# Fitting a minibinder to a glutaredoxin

The starting design is a helical minibinder of 90 residues that rests its second and third helices against a glutaredoxin from Eubacteriales.

Target sequence: MEIILFEYPGCPYCRQAERIIKQLKEEHPEYQNIEITVIDEVEHPEIADQYQYYYTPCFFKDRTKLYEADPSWSEGEVKEKLNRMFQELAK

Starting design: SRLMRAAEEGQREVERNPYDFGIQFAAFEAIKDYIDEEVRNPADKEEAELLLRRYLYAVKKAEITGEREAVEEALRRLREAMSHLRRIRQ

Predicted starting complex, target first:
């Protein structure tokens, strides 16, 4: 199963999400089979233009948005939401 | 409208301070707020959102590189996004 993640190098929320995803995969072996294709939106705006989002990190399955960052979320809220996303994807 | 005036103020602040990327991101947010709340026609909204995303990519690139050419491209894209919004406001 392949999921697209849009990000860019200077994005602090992207680094936060990466740490949390590493934690989640360590805690949940069933998440290890979920492949994430990372696209740098600044290097590949022609790919990013095909999707409807603003904030990074942003995850899609096909053309369906699964997760888009919100600056108001605490780290705990981010982890909860990413865990829910991975739970659904692991089904 | 108040949101359009805020977006126009954001543009003016960017034009005065093009290397202040906090100001550039604030202008982005003001424009997004206007599009989200006040642009109703689906085709107009889709184009406005595309132009705004292109502005945002240019701001990110300008912040990463610090190059004058990248900042000038961000300004050009800001002007394109705002020109579209002024045109469809009518």
């Amino acid at each position: 199963m392949e999921i697209i993640l849009f990000e860019y190098p200077g994005c602090p929320y992207c680094r936060q999400a990466e740490r949390i995803i590493k934690q989640l995969k360590e805690e949940h072996p069933e998440y290890q089979n979920i492949e994430i294709t990372v696209i740098d939106e600044v290097e590949h705006p022609e790919i990013a233009d095909q999707y409807q989002y603003y904030y990074t990190p942003c995850f899609f399955k096909d053309r369906t948005k699964l997760y888009e960052a919100d600056p108001s979320w605490s780290e705990g809220e981010v982890k909860e939401k990413l865990n829910r996303m991975f739970q659904e994807l692991a089904k | 409208s108040r949101l359009m005036r805020a977006a126009e103020e954001g543009q003016r602040e960017v034009e005065r301070n093009p290397y202040d990327f906090g100001i550039q991101f604030a202008a982005f947010e003001a424009i997004k707020d206007y599009i989200d709340e006040e642009v109703r026609n689906p085709a107009d909204k889709e184009e406005a959102e595309l132009l705004l995303r292109r502005y945002l990519y240019a701001v990110k690139k300008a912040e990463i590189t610090g190059e004058r050419e990248a900042v000038e491209e961000a300004l050009r894209r800001l002007r394109e996004a705002m020109s579209h919004l002024r045109r469809i406001r009518q």

Binder residues F28, E29 and K32, on helix 2, meet the target's loop tyrosines Y54 and Y55. Helix 3 runs from target Y54, past D49 and E41, to V42 and Y8.

Every structure and binding change here is computed, a model's judgement of each interface, and none is measured. Each mutant is built on the best design so far, called the template, and compared with it.

## The target's tyrosine loops

Take I to V at position 64, where the isoleucine lies against target Y8. Does this mutant retain, exceed or fall short of the template's binding?

Prediction: It roughly retains it. Valine still reaches Y8, which may be why losing a carbon matters little. Elsewhere, binder K60 gains a hydrogen bond to the backbone of target Y54, while contacts with target D49 and P45 slip away. The template stays.

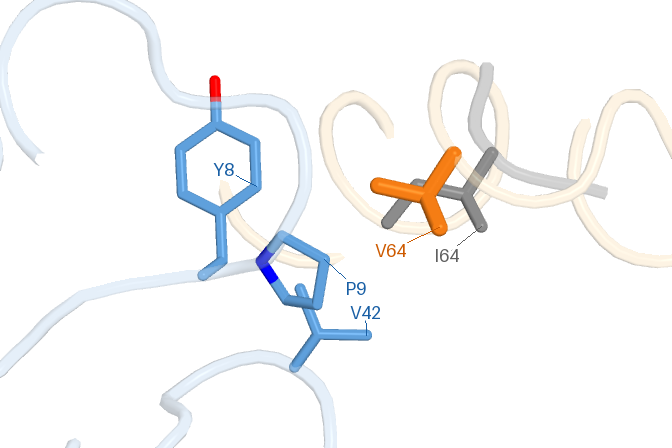
I to V at position 64 near target Y8, P9 and V42, with the old side chain gray, the new one orange and the target's residues blue. Dashes in these pictures mark polar contacts in a single prediction; the discussion ignores those that don't recur across predictions.

Binder E29 forms a hydrogen bond with target Y55. Would a mutant with E to D at position 29 outcompete the template?

Prediction: No, plausibly it would lose. The model cannot settle on a placement for it. Aspartate keeps the charge but is a carbon shorter, so it may fail to reach the tyrosine.

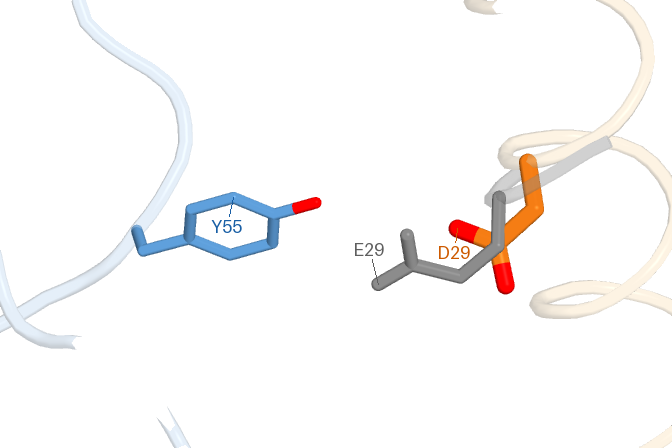
E to D at position 29, with target Y55.

Now combine E to Q at position 46, R to N at 53 and K to F at 60. The glutamate grazes target Q52, the arginine lies against Q52 and Y54, and the lysine touches Y8 and forms a salt bridge with E41. True or false: these replacements would boost affinity?

Prediction: False; affinity drops sharply, and no reliable pose emerges. Phenylalanine cannot form the salt bridge and asparagine lacks arginine's reach, but the blame cannot be divided among the three.

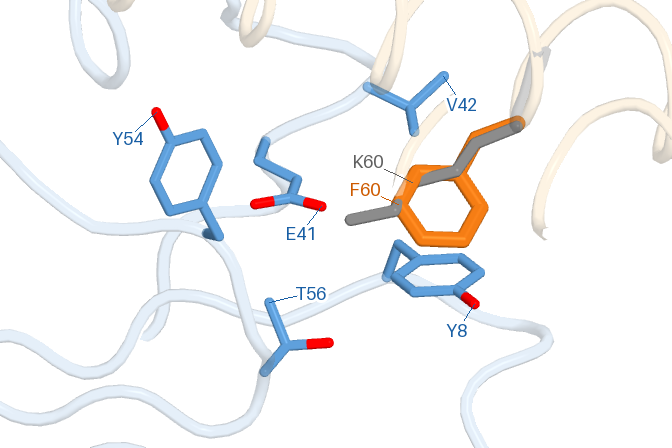
K to F at position 60, laid onto the earlier design's pose, with target Y8, E41 and Y54.

Suppose we introduce E to D at position 29, K to R at 32 and E to R at 49. In that order, the old residues bond to target Y55, lean on Y54 and Y55, and brush Q52 and Y54. Should we expect improvement?

Prediction: No, expect a decline, with the binding arrangement uncertain. The aspartate was unfavorable alone, so we learn little about either arginine.

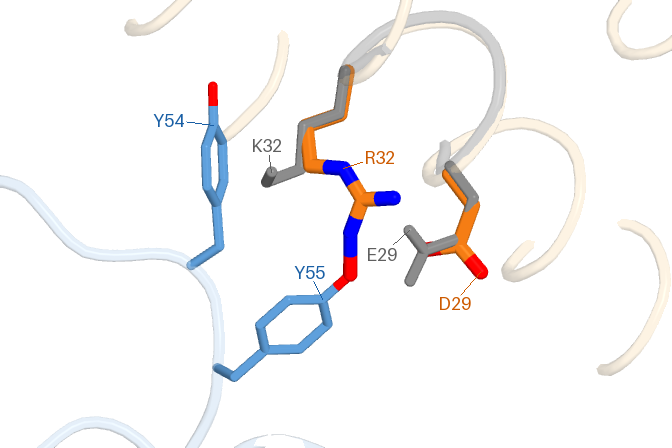
K to R at position 32 and E to D at 29, with target Y54 and Y55.

Return to the isoleucine against target Y8, with I to M at position 64. Does binding hold, rise or fall?

Prediction: It rises. Methionine keeps Y8 and adds target P9 and V42. Its longer, flexible side chain probably spreads across this nonpolar patch better than a branched one can. This mutant becomes the template.

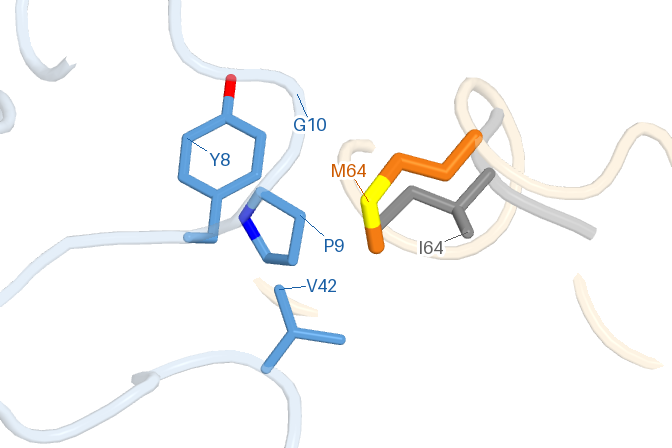
I to M at position 64, with target Y8, P9 and V42.

## Along the binder's third helix

Consider R to W at position 53, K to V at 60 and K to M at 61. The arginine now bonds to the backbone of target Y51, besides touching Q52 and Y54. The first lysine meets target Y8 and E41, and the second meets V42. Would this mutant outcompete the template?

Prediction: No, plausibly it would lose by a wide margin, and its placement is unresolved. Removing three positive charges opposite an acidic surface is a likely cause, though no single replacement is isolated.

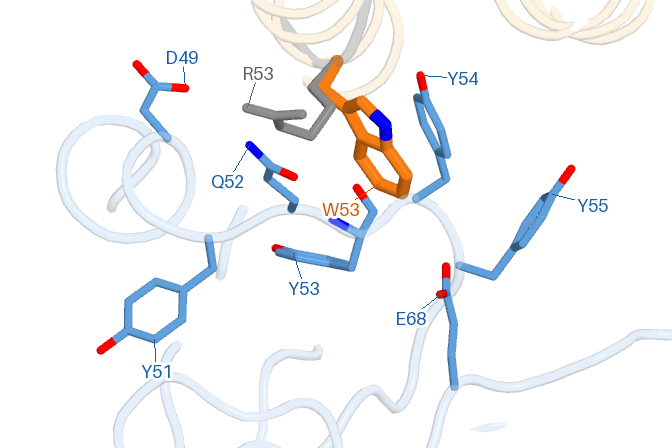
R to W at position 53, laid onto the earlier design's pose, with target Y51, Q52 and Y54.

Next come K to F at position 32, E to S at 46 and M to V at 64. The lysine lies on target Y54 and Y55, the glutamate skims Q52, and the methionine covers Y8, P9 and V42. True or false: affinity would increase?

Prediction: False; it falls steeply, leaving no trustworthy pose. Valine presumably gives up methionine's reach, but the other two replacements may also contribute.

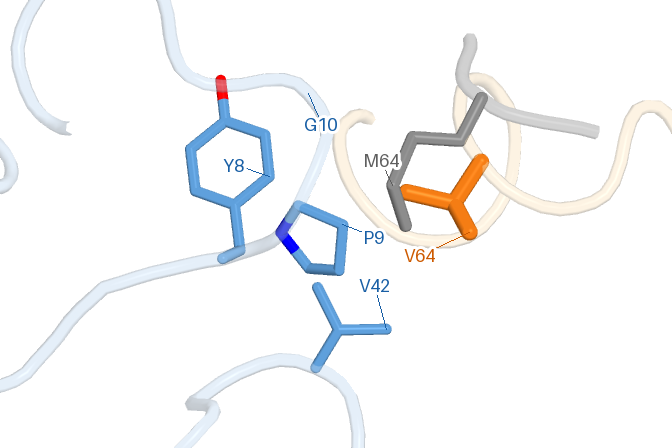
M to V at position 64, with target Y8, P9 and V42.

Binder L56 presses against target Y54. If we introduce L to V at position 56, should the binder improve?

Prediction: No, expect it to weaken. Valine makes no lasting contact with the target, and binder L50 and Y57 lose their contacts with target D49 and P45. In this template, the shorter side chain seems to loosen the fit.

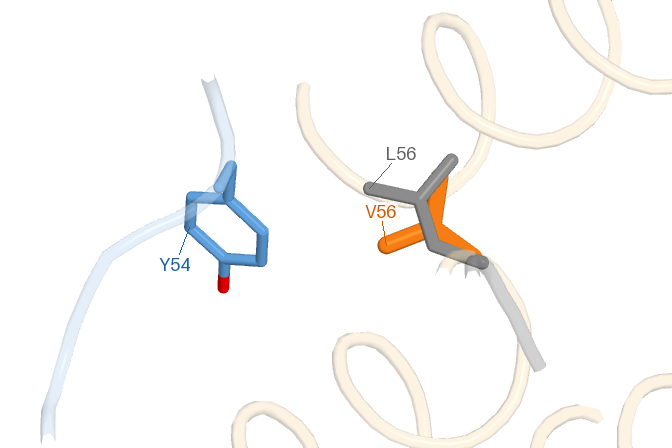
L to V at position 56, with target Y54.

Try E to D at position 46, L to F at 52 and K to R at 61. The old residues, respectively, graze target Q52, rest on Y54 and touch V42. Does the mutant match, exceed or fall short of the template's binding?

Prediction: It falls far short, with no dependable pose. Each replacement preserves charge or nonpolar character, so size and shape may be at fault, but we cannot say where.

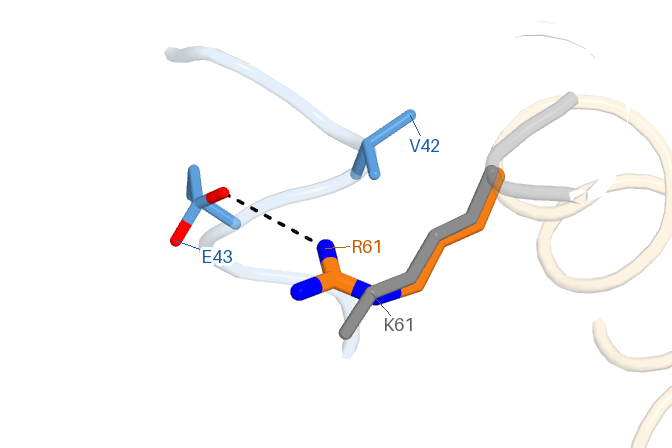
K to R at position 61, with target V42 and E43.

## The rim and core of the interface

Binder E37, on helix 2, has no regular contact with the target. Would E to N at position 37 outcompete the template?

Prediction: Plausibly not; they look evenly matched. Asparagine also stays clear of the target, which probably explains the tie, although binder M64 picks up target G10. The replacement is not kept.

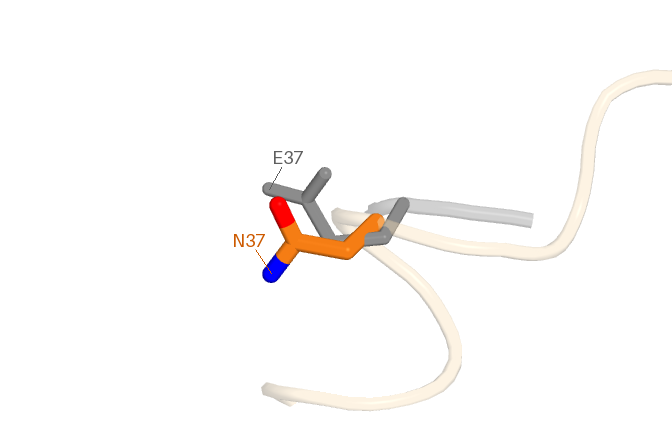
E to N at position 37, with no target residue near enough to draw.

Binder D33 likewise makes no sustained contact. True or false: D to E at position 33 would raise affinity?

Prediction: False; affinity stays about level. Glutamate carries the same charge and finds no partner either, so the template is unchanged.

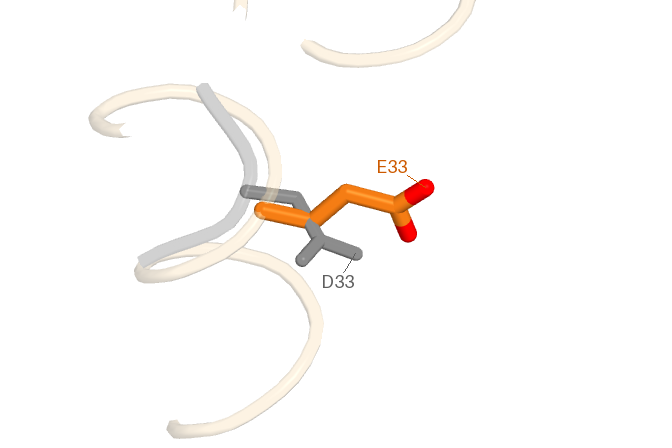
D to E at position 33, with no target residue in drawing range.

Binder Y57 lies against target E41, P45 and A48, and forms a hydrogen bond with the A48 backbone. With Y to F at position 57, should we expect improvement?

Prediction: No, expect no meaningful change. Phenylalanine loses that bond and P45, keeps E41 and A48, and gains target Y53, while binder K60 settles against E41. The hydroxyl appears dispensable, and the template stands.

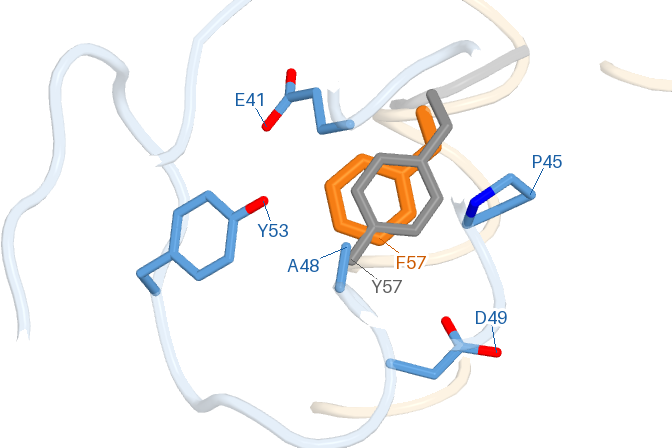
Y to F at position 57, with target E41, P45, A48 and Y53.

Now take E to R at position 29, replacing the hydrogen-bond partner of target Y55. Is binding retained, strengthened or weakened?

Prediction: It is weakened, and the model is unsure how the mutant sits. Since aspartate also fared worse, the site seems to need both the length and the acidic tip of glutamate.

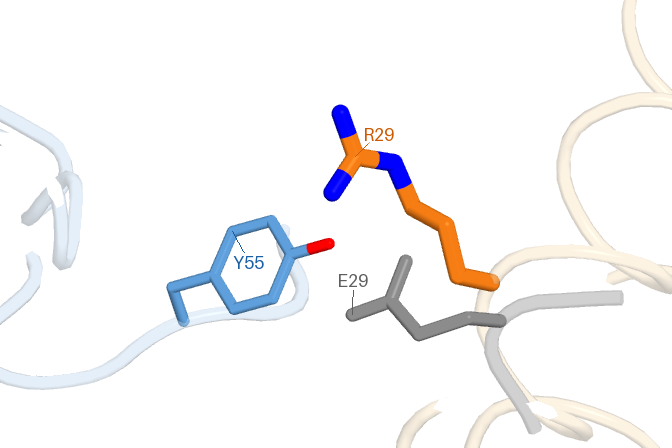
E to R at position 29, with target Y55.

Combine D to E at position 33, L to V at 56 and Y to R at 57. The aspartate has no steady partner, the leucine touches target Y54, and the tyrosine meets E41, P45 and A48. Would this mutant outcompete the template?

Prediction: Yes, plausibly by a large margin. Binder E33 remains out of contact and V56 only skims target Y54. Binder R57 keeps the tyrosine's three neighbors and trades its backbone hydrogen bond for a salt bridge with target D49. That pairing is the likeliest explanation, since the other replacements were neutral or unfavorable alone, but arginine is not tested by itself. All three enter the template.

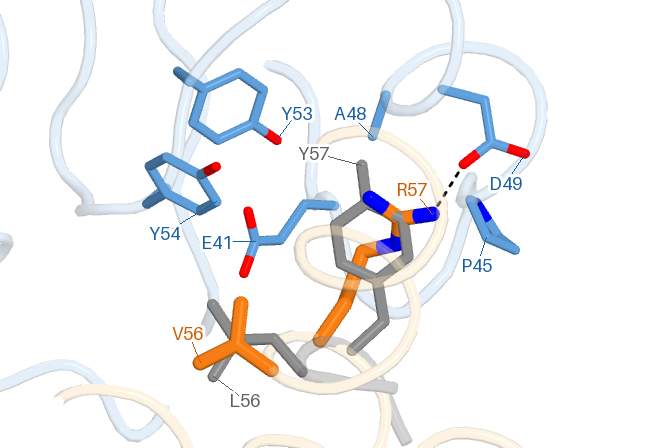
Y to R at position 57 and L to V at 56, with target E41, D49 and Y54.

## Around target Y54

In this template, binder K32 rests on target Y54. True or false: K to S at position 32 would boost affinity?

Prediction: False; affinity goes down. Serine scarcely reaches the ring, and a new hydrogen bond from binder R53 to the backbone of target D49 does not compensate. Lysine's long carbon stem probably supplies useful packing.

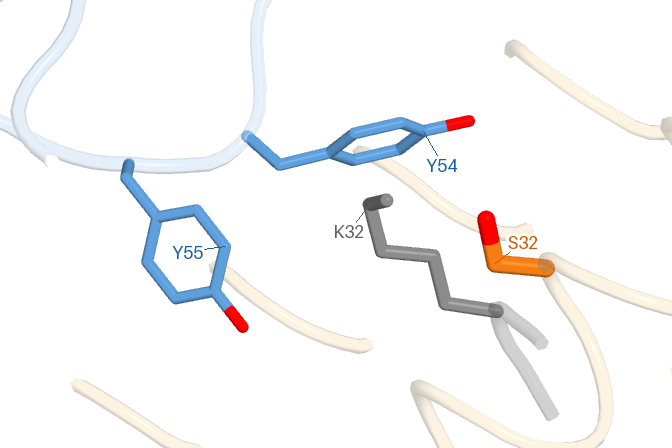
K to S at position 32, with target Y54 and Y55.

Binder K60 touches target Y8, forms a salt bridge with E41 and bonds to the Y54 backbone. Should we expect K to M at position 60 to improve binding?

Prediction: No, expect a large decline. Methionine keeps Y8 but loses both polar interactions, and binder R57 lets go of target A48. The two side chains are similar in length, so the charged tip is very likely what matters.

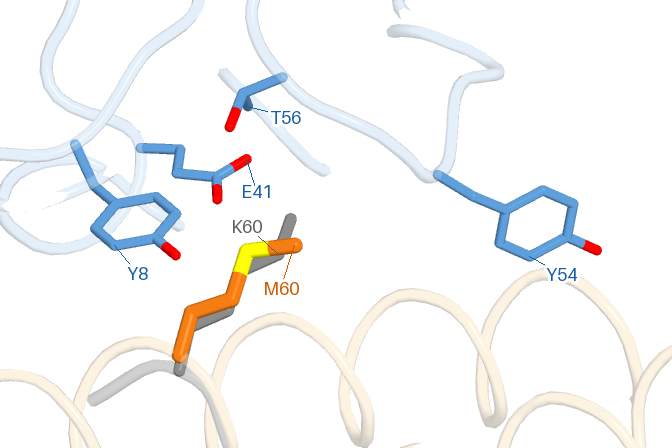
K to M at position 60, with target Y8, E41 and Y54.

Binder E49 only brushes target Y54. Does E to V at position 49 retain, exceed or fall short of the template's binding?

Prediction: It falls short. Yet valine sits against Y54, and binder R53 gains a hydrogen bond to the backbone of target Y53. These contacts do not explain the decline.

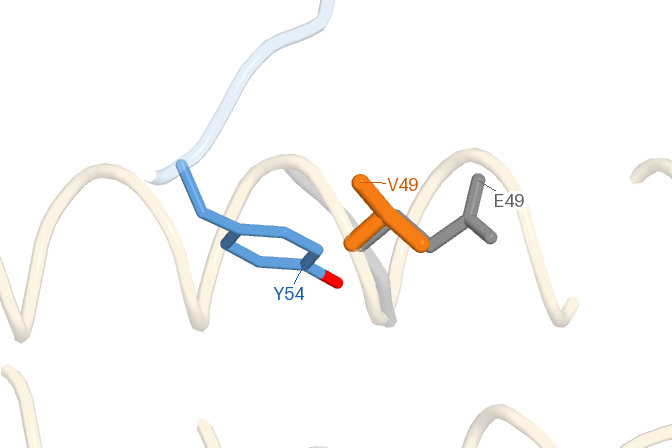
E to V at position 49, with target Y54.

Binder V56 makes only glancing contact with target Y54. Would V to L at position 56 outcompete the template?

Prediction: Plausibly not; the two look about equal. Leucine restores packing on Y54, while binder R57 loses target P45. Valine therefore seems not to be the source of the earlier gain, and its cost appears to depend on its surroundings. The template keeps it.

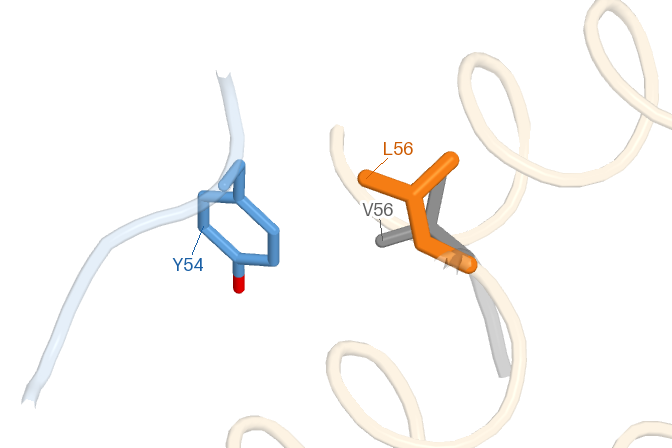
V to L at position 56, with target Y54.

## The whole interface

The best design carries D to E at position 33, L to V at 56, Y to R at 57 and I to M at 64. It is predicted to bind far better than the starting design, with a confidently modelled interface.

Final design: SRLMRAAEEGQREVERNPYDFGIQFAAFEAIKEYIDEEVRNPADKEEAELLLRRYVRAVKKAEMTGEREAVEEALRRLREAMSHLRRIRQ

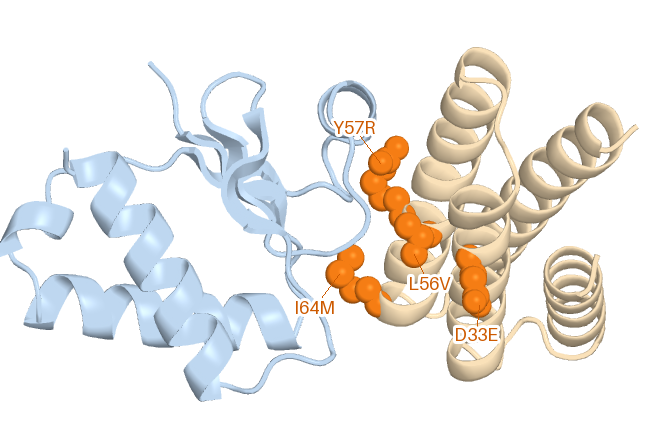
The whole final complex, with the target pale blue, the binder pale orange and the side chains that differ from the start shown as orange spheres.

The predictions favor long, positively charged side chains facing the target's acidic residues. Lysine at binder position 60 pairs with target E41, and arginine at 57 appears to suit D49, alongside binder R54. At position 64 they favor flexible, nonpolar methionine, which ends up against target P9 and V42.

Around target Y54 and Y55, they favor glutamate at binder position 29 for its hydrogen bond and lysine at 32 for its reach. Binder F28, L52 and R53 complete this packing and K61 covers target V42, though none is tested alone. Positions 33 and 37 tolerate the replacements tried, and 56 accepts leucine or valine once arginine occupies 57.

The predictions argue against removing the charge at position 60, shortening 32, shortening or reversing the charge at 29, and placing valine at 49 despite its extra contact.